# Mutating a nanobody against a perlucin-like protein from Crassostrea virginica

Target, perlucin-like protein (possibly one domain of it): MRTMKTYIAILVGILAIQIAESAQSCKKGWILYDKRCYIFSKSPVPFLDAMSACYDLGAQLLEIRDRFEEKWVDLQCRLRGYTYGVWLGFSDIQTEGQFVSLTDARSVRYANWMAGYPNNLNGAEHCAMYWWSHKGWNDSPCSQKINYACTKPIENNRTC

Starting nanobody, numbered sequentially along the chain: QVKLQESGGGLVQPGGSLRLSCASSVPFSYSTLLGWYRQAPGKQRELVAGILGGFIPGYADSVKGRFTISRDDAKNTVFLQMNSLTTEDTAVYYCNAKDLLLRRREEYWGQGTQVTVSS

Computed backbone of the complex, before any changes:
Amino acid sequence: MRTMKTYIAILVGILAIQIAESAQSCKKGWILYDKRCYIFSKSPVPFLDAMSACYDLGAQLLEIRDRFEEKWVDLQCRLRGYTYGVWLGFSDIQTEGQFVSLTDARSVRYANWMAGYPNNLNGAEHCAMYWWSHKGWNDSPCSQKINYACTKPIENNRTC
Amino acid sequence: QVKLQESGGGLVQPGGSLRLSCASSVPFSYSTLLGWYRQAPGKQRELVAGILGGFIPGYADSVKGRFTISRDDAKNTVFLQMNSLTTEDTAVYYCNAKDLLLRRREEYWGQGTQVTVSS
């Protein structure tokens, strides 16, 4: 009797830990990758619209951190049939040719620019994007309509 | 506490023009996303125009070519020039500032200014 109650108490404790870990997952409509939640847009929009949309969701515009995340993002673009790809939350607005995160001002550690890019064509404002059919990054006019992804870390039960 | 104050709203006939101003009590930075939003009665608030640092401004399709957003950082002011107004532009217009830096992730709204386009 006492051994059975102890065994049941251990199993309940293990289940409670698993429930707590699953409550750190993403809410409906978001998908989990590498301890972050992502949502991919249904419609392409200009860069500033993408920045504002992610901000309003309590998230940030996607910033590809490494080649593994990039491969996963590439798959997401392909599965959704995006014409081009997704905006990236990097800019060289403060120093031409030096891209930094727009949300934490850190230098870009991983970059996969296509050959000859960024080129700042015509000296016009250009925004970073991942172009899945070319397997690389491009600087495109910020007014162009391109899909986007928002991302944020897993949250402990704040939004549920 | 940062405050945004809109001015320049009013009554105007169709085809007319208005210039909205939004003064801020603090300087804007490269990480400050400035926007004009509008909300008509019974409708959701919608983004009309946005401007960030040295980026070219963005516009909603419904106002592109008619509206121009600009900023004067020396005066801590953002403007919306509205030309060729129609009755569909009738709304309360709100100034918005978003600090994009995560460590100082703050959002500010003005109180709004009424724009009424009617014959």

The structures and the effects described here all come from computer models, and no experiment has tested them.

## Y to F at position 30

The first mutation, Y to F at position 30 in CDR1, was predicted to be tolerated, with no real change in binding. Y30 lay against Q94 of the target. F30 kept that contact and added I93 and A105, while F55 of the binder gained a backbone hydrogen bond to the target's E125. The ring stayed and only a hydroxyl went, which probably explains the small effect. The incumbent kept Y30.

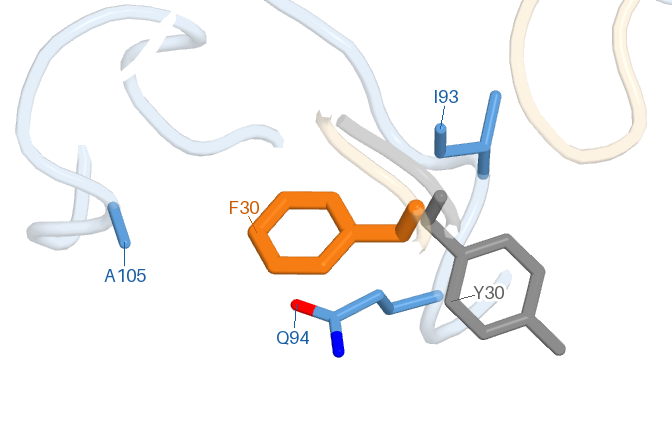
Y30F, with the old side chain in gray, the new one in orange and the target's I93, Q94 and A105 in blue. Each close-up shows one of several predicted models, with close polar atoms joined by dashes; some don't hold up in repeat predictions, and the text doesn't count them.

## D to S at position 99 and L to Y at position 100

This mutant carried two CDR3 mutations, D to S at position 99 and L to Y at position 100, and together they were predicted to be severely damaging. In the incumbent, D99 made only slight contact with the target's Y55, whereas L100 packed against M51 and Y55. The model could not place the mutant reliably, so there are no new contacts to compare, and the pair cannot be split into separate effects. Both positions reverted.

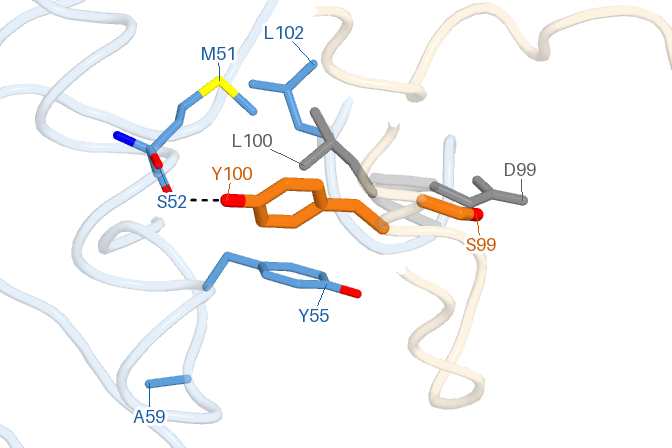
D99S and L100Y, shown with the target's M51, S52, Y55, A59 and L102.

## S to G at position 31

S to G at position 31, in CDR1, was expected to hurt binding badly. Neither residue had a steady contact with the target. The losses appeared in CDR3: the backbone hydrogen bond between the binder's L102 and the target's T103, and the one from the R105 side chain to the backbone of Y55. Those losses fit the poor result, but the contacts do not show how position 31 caused them. S31 stayed.

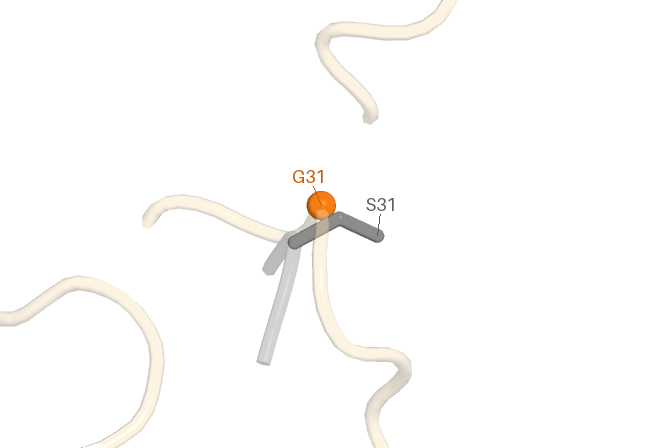
S31G, with no target residue close enough to be drawn.

## L to S at position 100

For L to S at position 100, the predicted effect was strongly negative. L100 had packed against M51 and Y55 of the target, and with S100 the model no longer gave a trustworthy pose. Serine is smaller and more polar, so it was probably a poor substitute beside a methionine and a tyrosine. The incumbent retained L100.

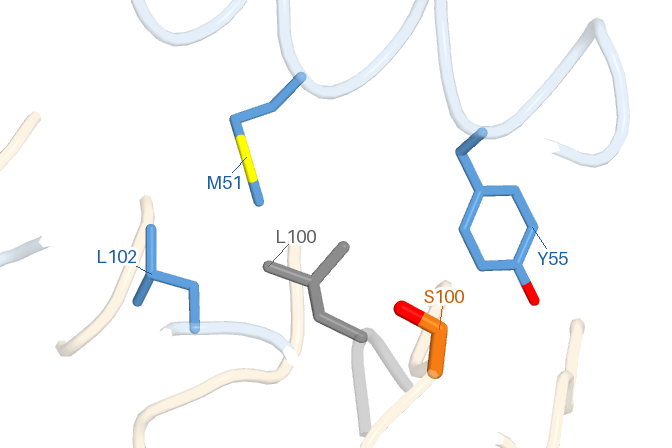
L100S, shown with the target's M51, Y55 and L102.

## F to G at position 55

F to G at position 55, in CDR2, was predicted to be advantageous, although it removed a large side chain. F55 had packed against F47, S91, I93, C127 and C142 of the target, and G55 touched nothing steadily. In exchange, S31 formed a hydrogen bond to the backbone of the target's L102, L33 reached L48, and L52 reached I93. The bulky ring may have been keeping the neighboring loops from settling as closely. G55 entered the incumbent.

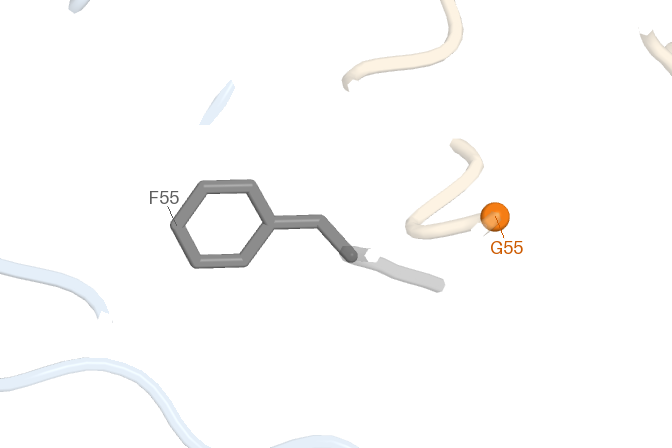
F55G, with the old binder laid onto the new pose and no target residue close enough to be drawn.

## G to R at position 55 and I to L at position 56

Two neighboring CDR2 mutations came next, G to R at position 55 and I to L at position 56, and the pair was expected to help. Where G55 had made no steady contact, the R55 side chain hydrogen-bonded to the backbone of D92, I93 and Q94 and packed against I93. I56 had packed against I93, E125 and C142; L56 kept these and added F47, L48 and C127. The hydrogen bond from S31 to the target's L102 was lost. The new polar and hydrophobic contacts both plausibly contributed, but their shares are unknown. The incumbent now had R55 and L56.

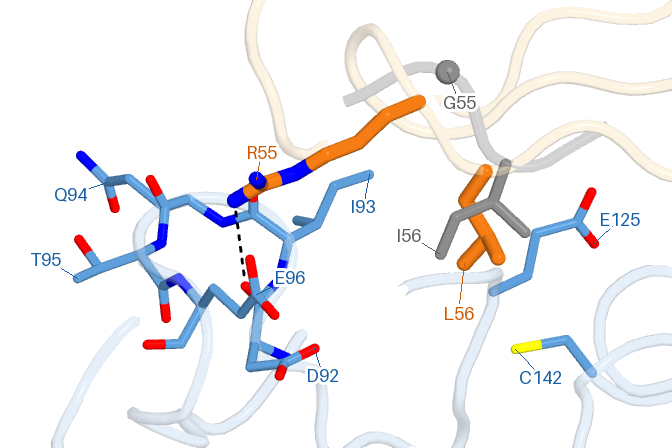
G55R and I56L, shown with target residues including D92, I93, Q94, E125 and C142.

## Y to R at position 30

Y to R at position 30 was predicted to be neutral. Y30 packed against the target's Q94, and so did R30. Q94 is polar and uncharged, so it probably has little preference between an aromatic ring and a long charged chain. Y30 remained in place.

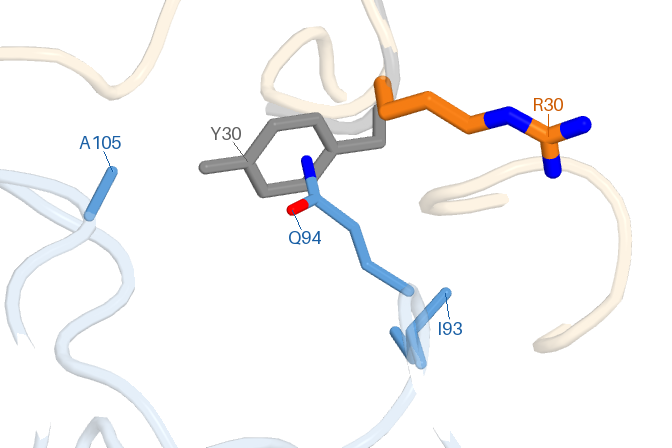
Y30R, shown with the target's I93, Q94 and A105.

## L to I at position 56 and P to R at position 57

The next mutant combined L to I at position 56 with P to R at position 57, and its predicted effect was strongly negative. L56 had packed against F47, L48, I93, E125, C127 and C142, while P57 only grazed L48. The mutant had no reliable pose, so its contacts cannot be read. Isoleucine had occupied position 56 in earlier, well-placed designs, which casts some suspicion on R57, but neither mutation was tested alone here. The incumbent kept L56 and P57.

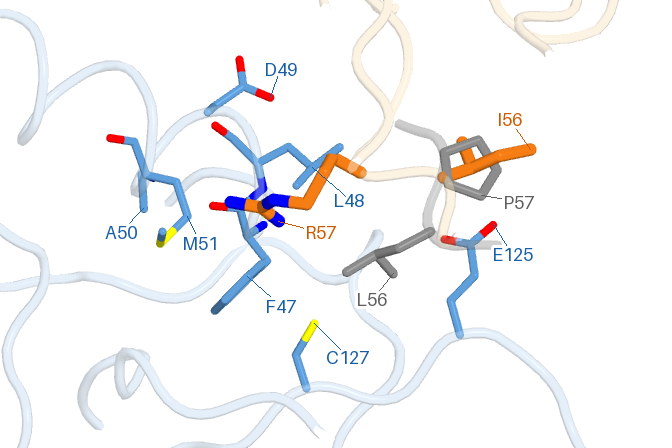
L56I and P57R, with the mutant laid onto the earlier pose near the target's F47, L48, M51, E125 and C127.

## G to I at position 54

G to I at position 54, also in CDR2, was predicted to make almost no difference. G54 had only a marginal contact with the target's I93, and I54 had no steady one. With so little contact before or after, a small effect is unsurprising. G54 was retained.

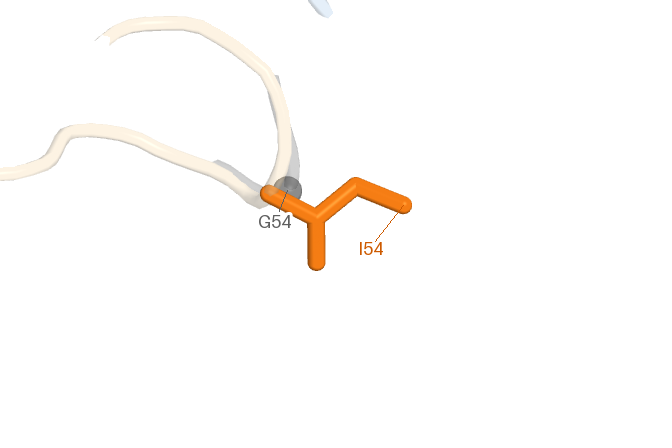
G54I, with no target residue close enough to be drawn.

## K to I at position 98

K to I at position 98, in CDR3, was predicted to be severely damaging. K98 packed against the target's Y55 and formed a salt bridge with D56. Isoleucine has no charge to pair with that aspartate, which likely contributed to the loss of a dependable pose. K98 stayed in the incumbent.

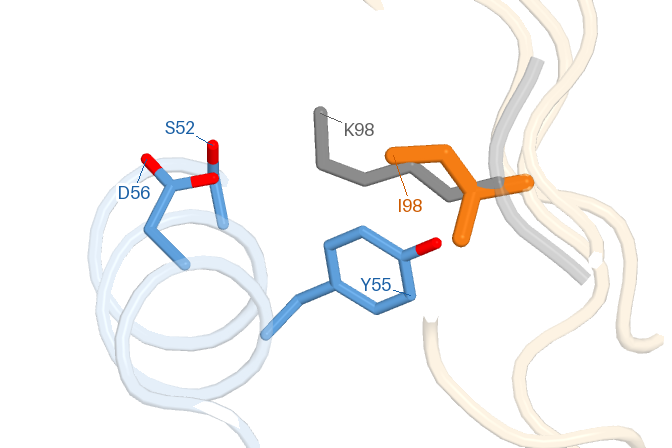
K98I, shown with the target's S52, Y55 and D56.

## L to T at position 101

L to T at position 101 was expected to hurt. L101 had packed against T103 and D104 of the target; T101 made only light contact with T103. R105 gained a backbone hydrogen bond to Y55, which evidently did not compensate. Threonine's smaller, more polar side chain probably buried less surface here. The incumbent still carried L101.

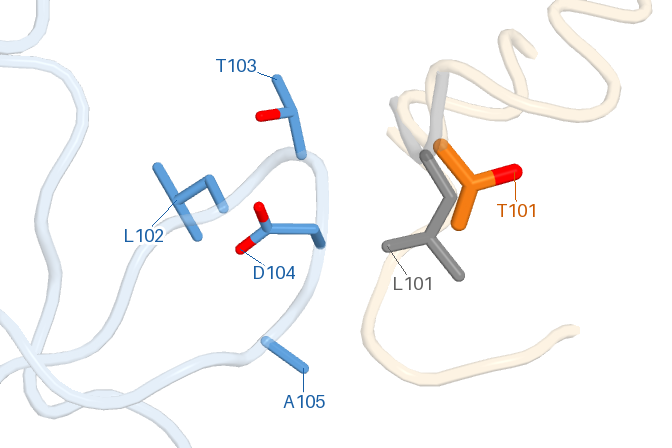
L101T, shown with the target's L102, T103, D104 and A105.

## S to V at position 31 and L to I at position 52

With S to V at position 31 and L to I at position 52 made together, the predicted effect was negative. V31 touched the target's L102 as lightly as S31 had. L52 had packed against L48, I93 and L102, but I52 kept only I93. Elsewhere, L56 lost L48, L101 lost T103 and R105 lost G58. The reduced packing fits the result, though the two mutations cannot be separated. Neither was carried forward.

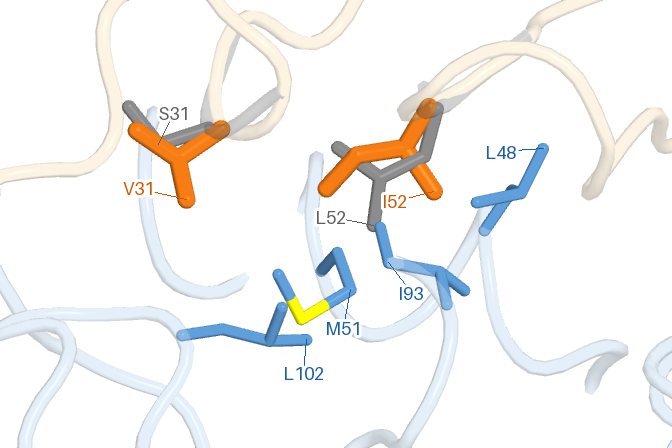
S31V and L52I, shown with the target's L48, M51, I93 and L102.

## L to V at position 33

L to V at position 33, in CDR1, was predicted to be highly damaging. L33 had packed against L48 and S52, and V33 had no steady contact with the target. The framework residue Y37 also lost its hydrogen bond to S52, and L56 lost L48. Valine is smaller and probably fell short of this surface. L33 was kept.

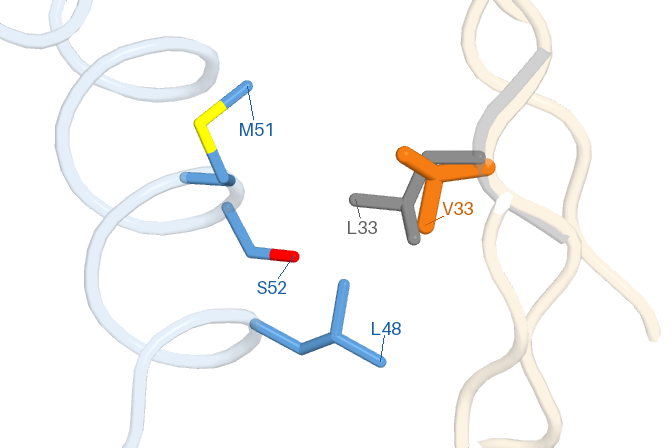
L33V, shown with the target's L48, M51 and S52.

## L to Y at position 100

L to Y at position 100, this time without a change at position 99, was predicted to be advantageous. L100 had packed against M51 and Y55. Y100 kept both, added Q60, L102 and T103, and hydrogen-bonded through its side chain to the backbone of M51 and L61. L52 exchanged the target's L102 for M51, and L56 gave up F47 and C127. A larger aromatic side chain with a polar hydroxyl plausibly suits this mixed surface. Y100 joined the incumbent.

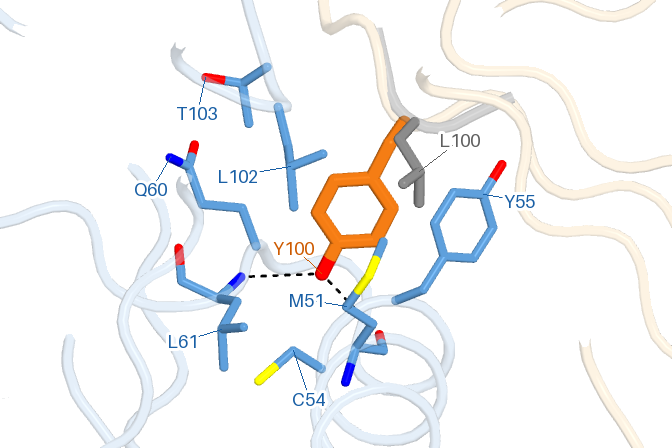
L100Y, shown with target residues including M51, Y55, Q60, L61, L102 and T103.

## D to S at position 99

D to S at position 99, now beside Y100, was expected to hurt. D99 and S99 both made the same slight contact with the target's Y55, so the interface contacts do not explain the drop. The mutation removes a negative charge, but whether that matters is unclear. D99 was retained.

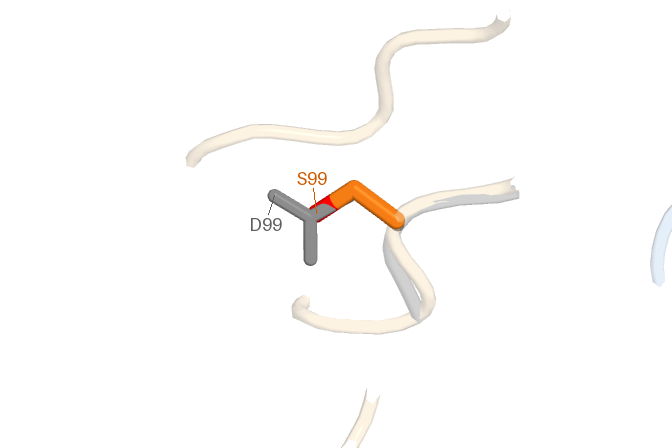
D99S, with no target residue close enough to be drawn.

## Y to F at position 30 and R to G at position 105

The last mutant paired Y to F at position 30 with R to G at position 105, and was predicted to be severely damaging. F30 packed against Q94, V100 and A105, where Y30 had only skimmed Q94 and L102. R105 had packed against Y55 and used its side chain to hydrogen-bond to the backbone of Y55 and A59; G105 kept only a backbone hydrogen bond to Y55. Y100 lost its hydrogen bond to L61, and the binder's L102 lost its contacts with T103. Y30F alone had been neutral in the starting design, so losing the arginine is the likelier cause, though not an isolated one. The incumbent stood.

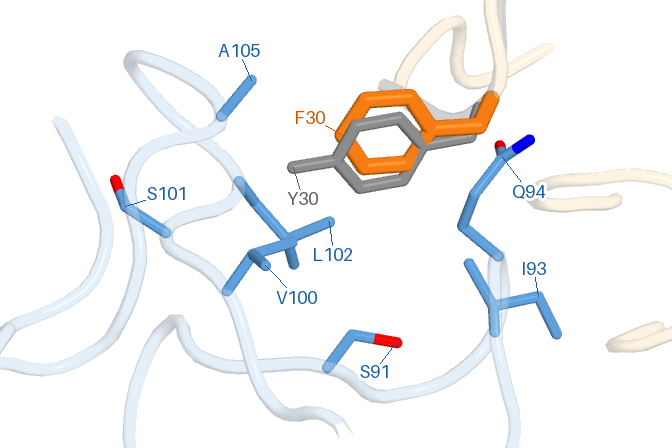
Y30F from the double mutant, shown with target residues including I93, Q94, V100, L102 and A105.

## The final design

The best design was the incumbent with R55, L56 and Y100, and its predicted binding was far better than that of the starting nanobody.

Final nanobody: QVKLQESGGGLVQPGGSLRLSCASSVPFSYSTLLGWYRQAPGKQRELVAGILGGRLPGYADSVKGRFTISRDDAKNTVFLQMNSLTTEDTAVYYCNAKDYLLRRREEYWGQGTQVTVSS

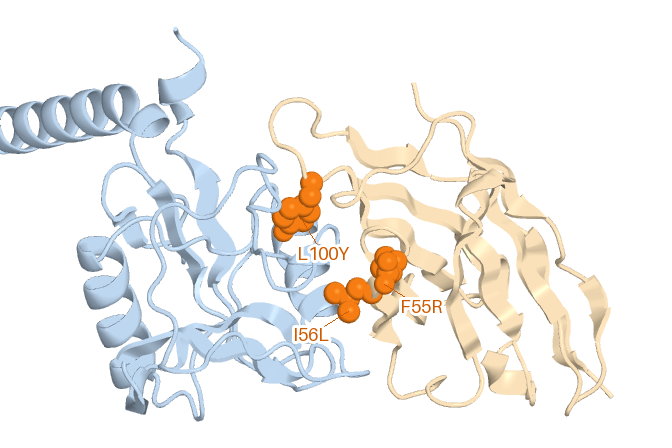
The whole final complex, with the target in pale blue, the binder in pale orange and the side chains that differ from the start as orange spheres.

## What this target wants from a binder

The predictions favor a CDR3 that combines charge, aromaticity and hydrophobic packing around the target's Y55. Position 98 calls for a lysine that can pair with D56. Position 100 favors tyrosine over leucine, while serine failed in the original background. Position 101 prefers leucine to threonine. R105 appears valuable for its hold on Y55 and A59, although it was removed only alongside another mutation. D99 is best kept, for reasons the contacts do not reveal.

In CDR1, leucine at position 33 should stay, since even valine was predicted to be costly against L48 and S52. S31 also looks worth keeping: glycine was damaging there, and valine was tested only together with L52I. Position 30 is permissive, with phenylalanine and arginine each neutral when tested alone.

In CDR2, phenylalanine at position 55 was worse than glycine, and arginine there did well together with L56. Leucine at position 52 probably helps through its packing, but its replacement was never isolated. Position 54 tolerated isoleucine, and R57 remains suspect rather than condemned. Overall, the predictions advise against trimming the leucines at positions 33 and 101 or removing the charge at position 98.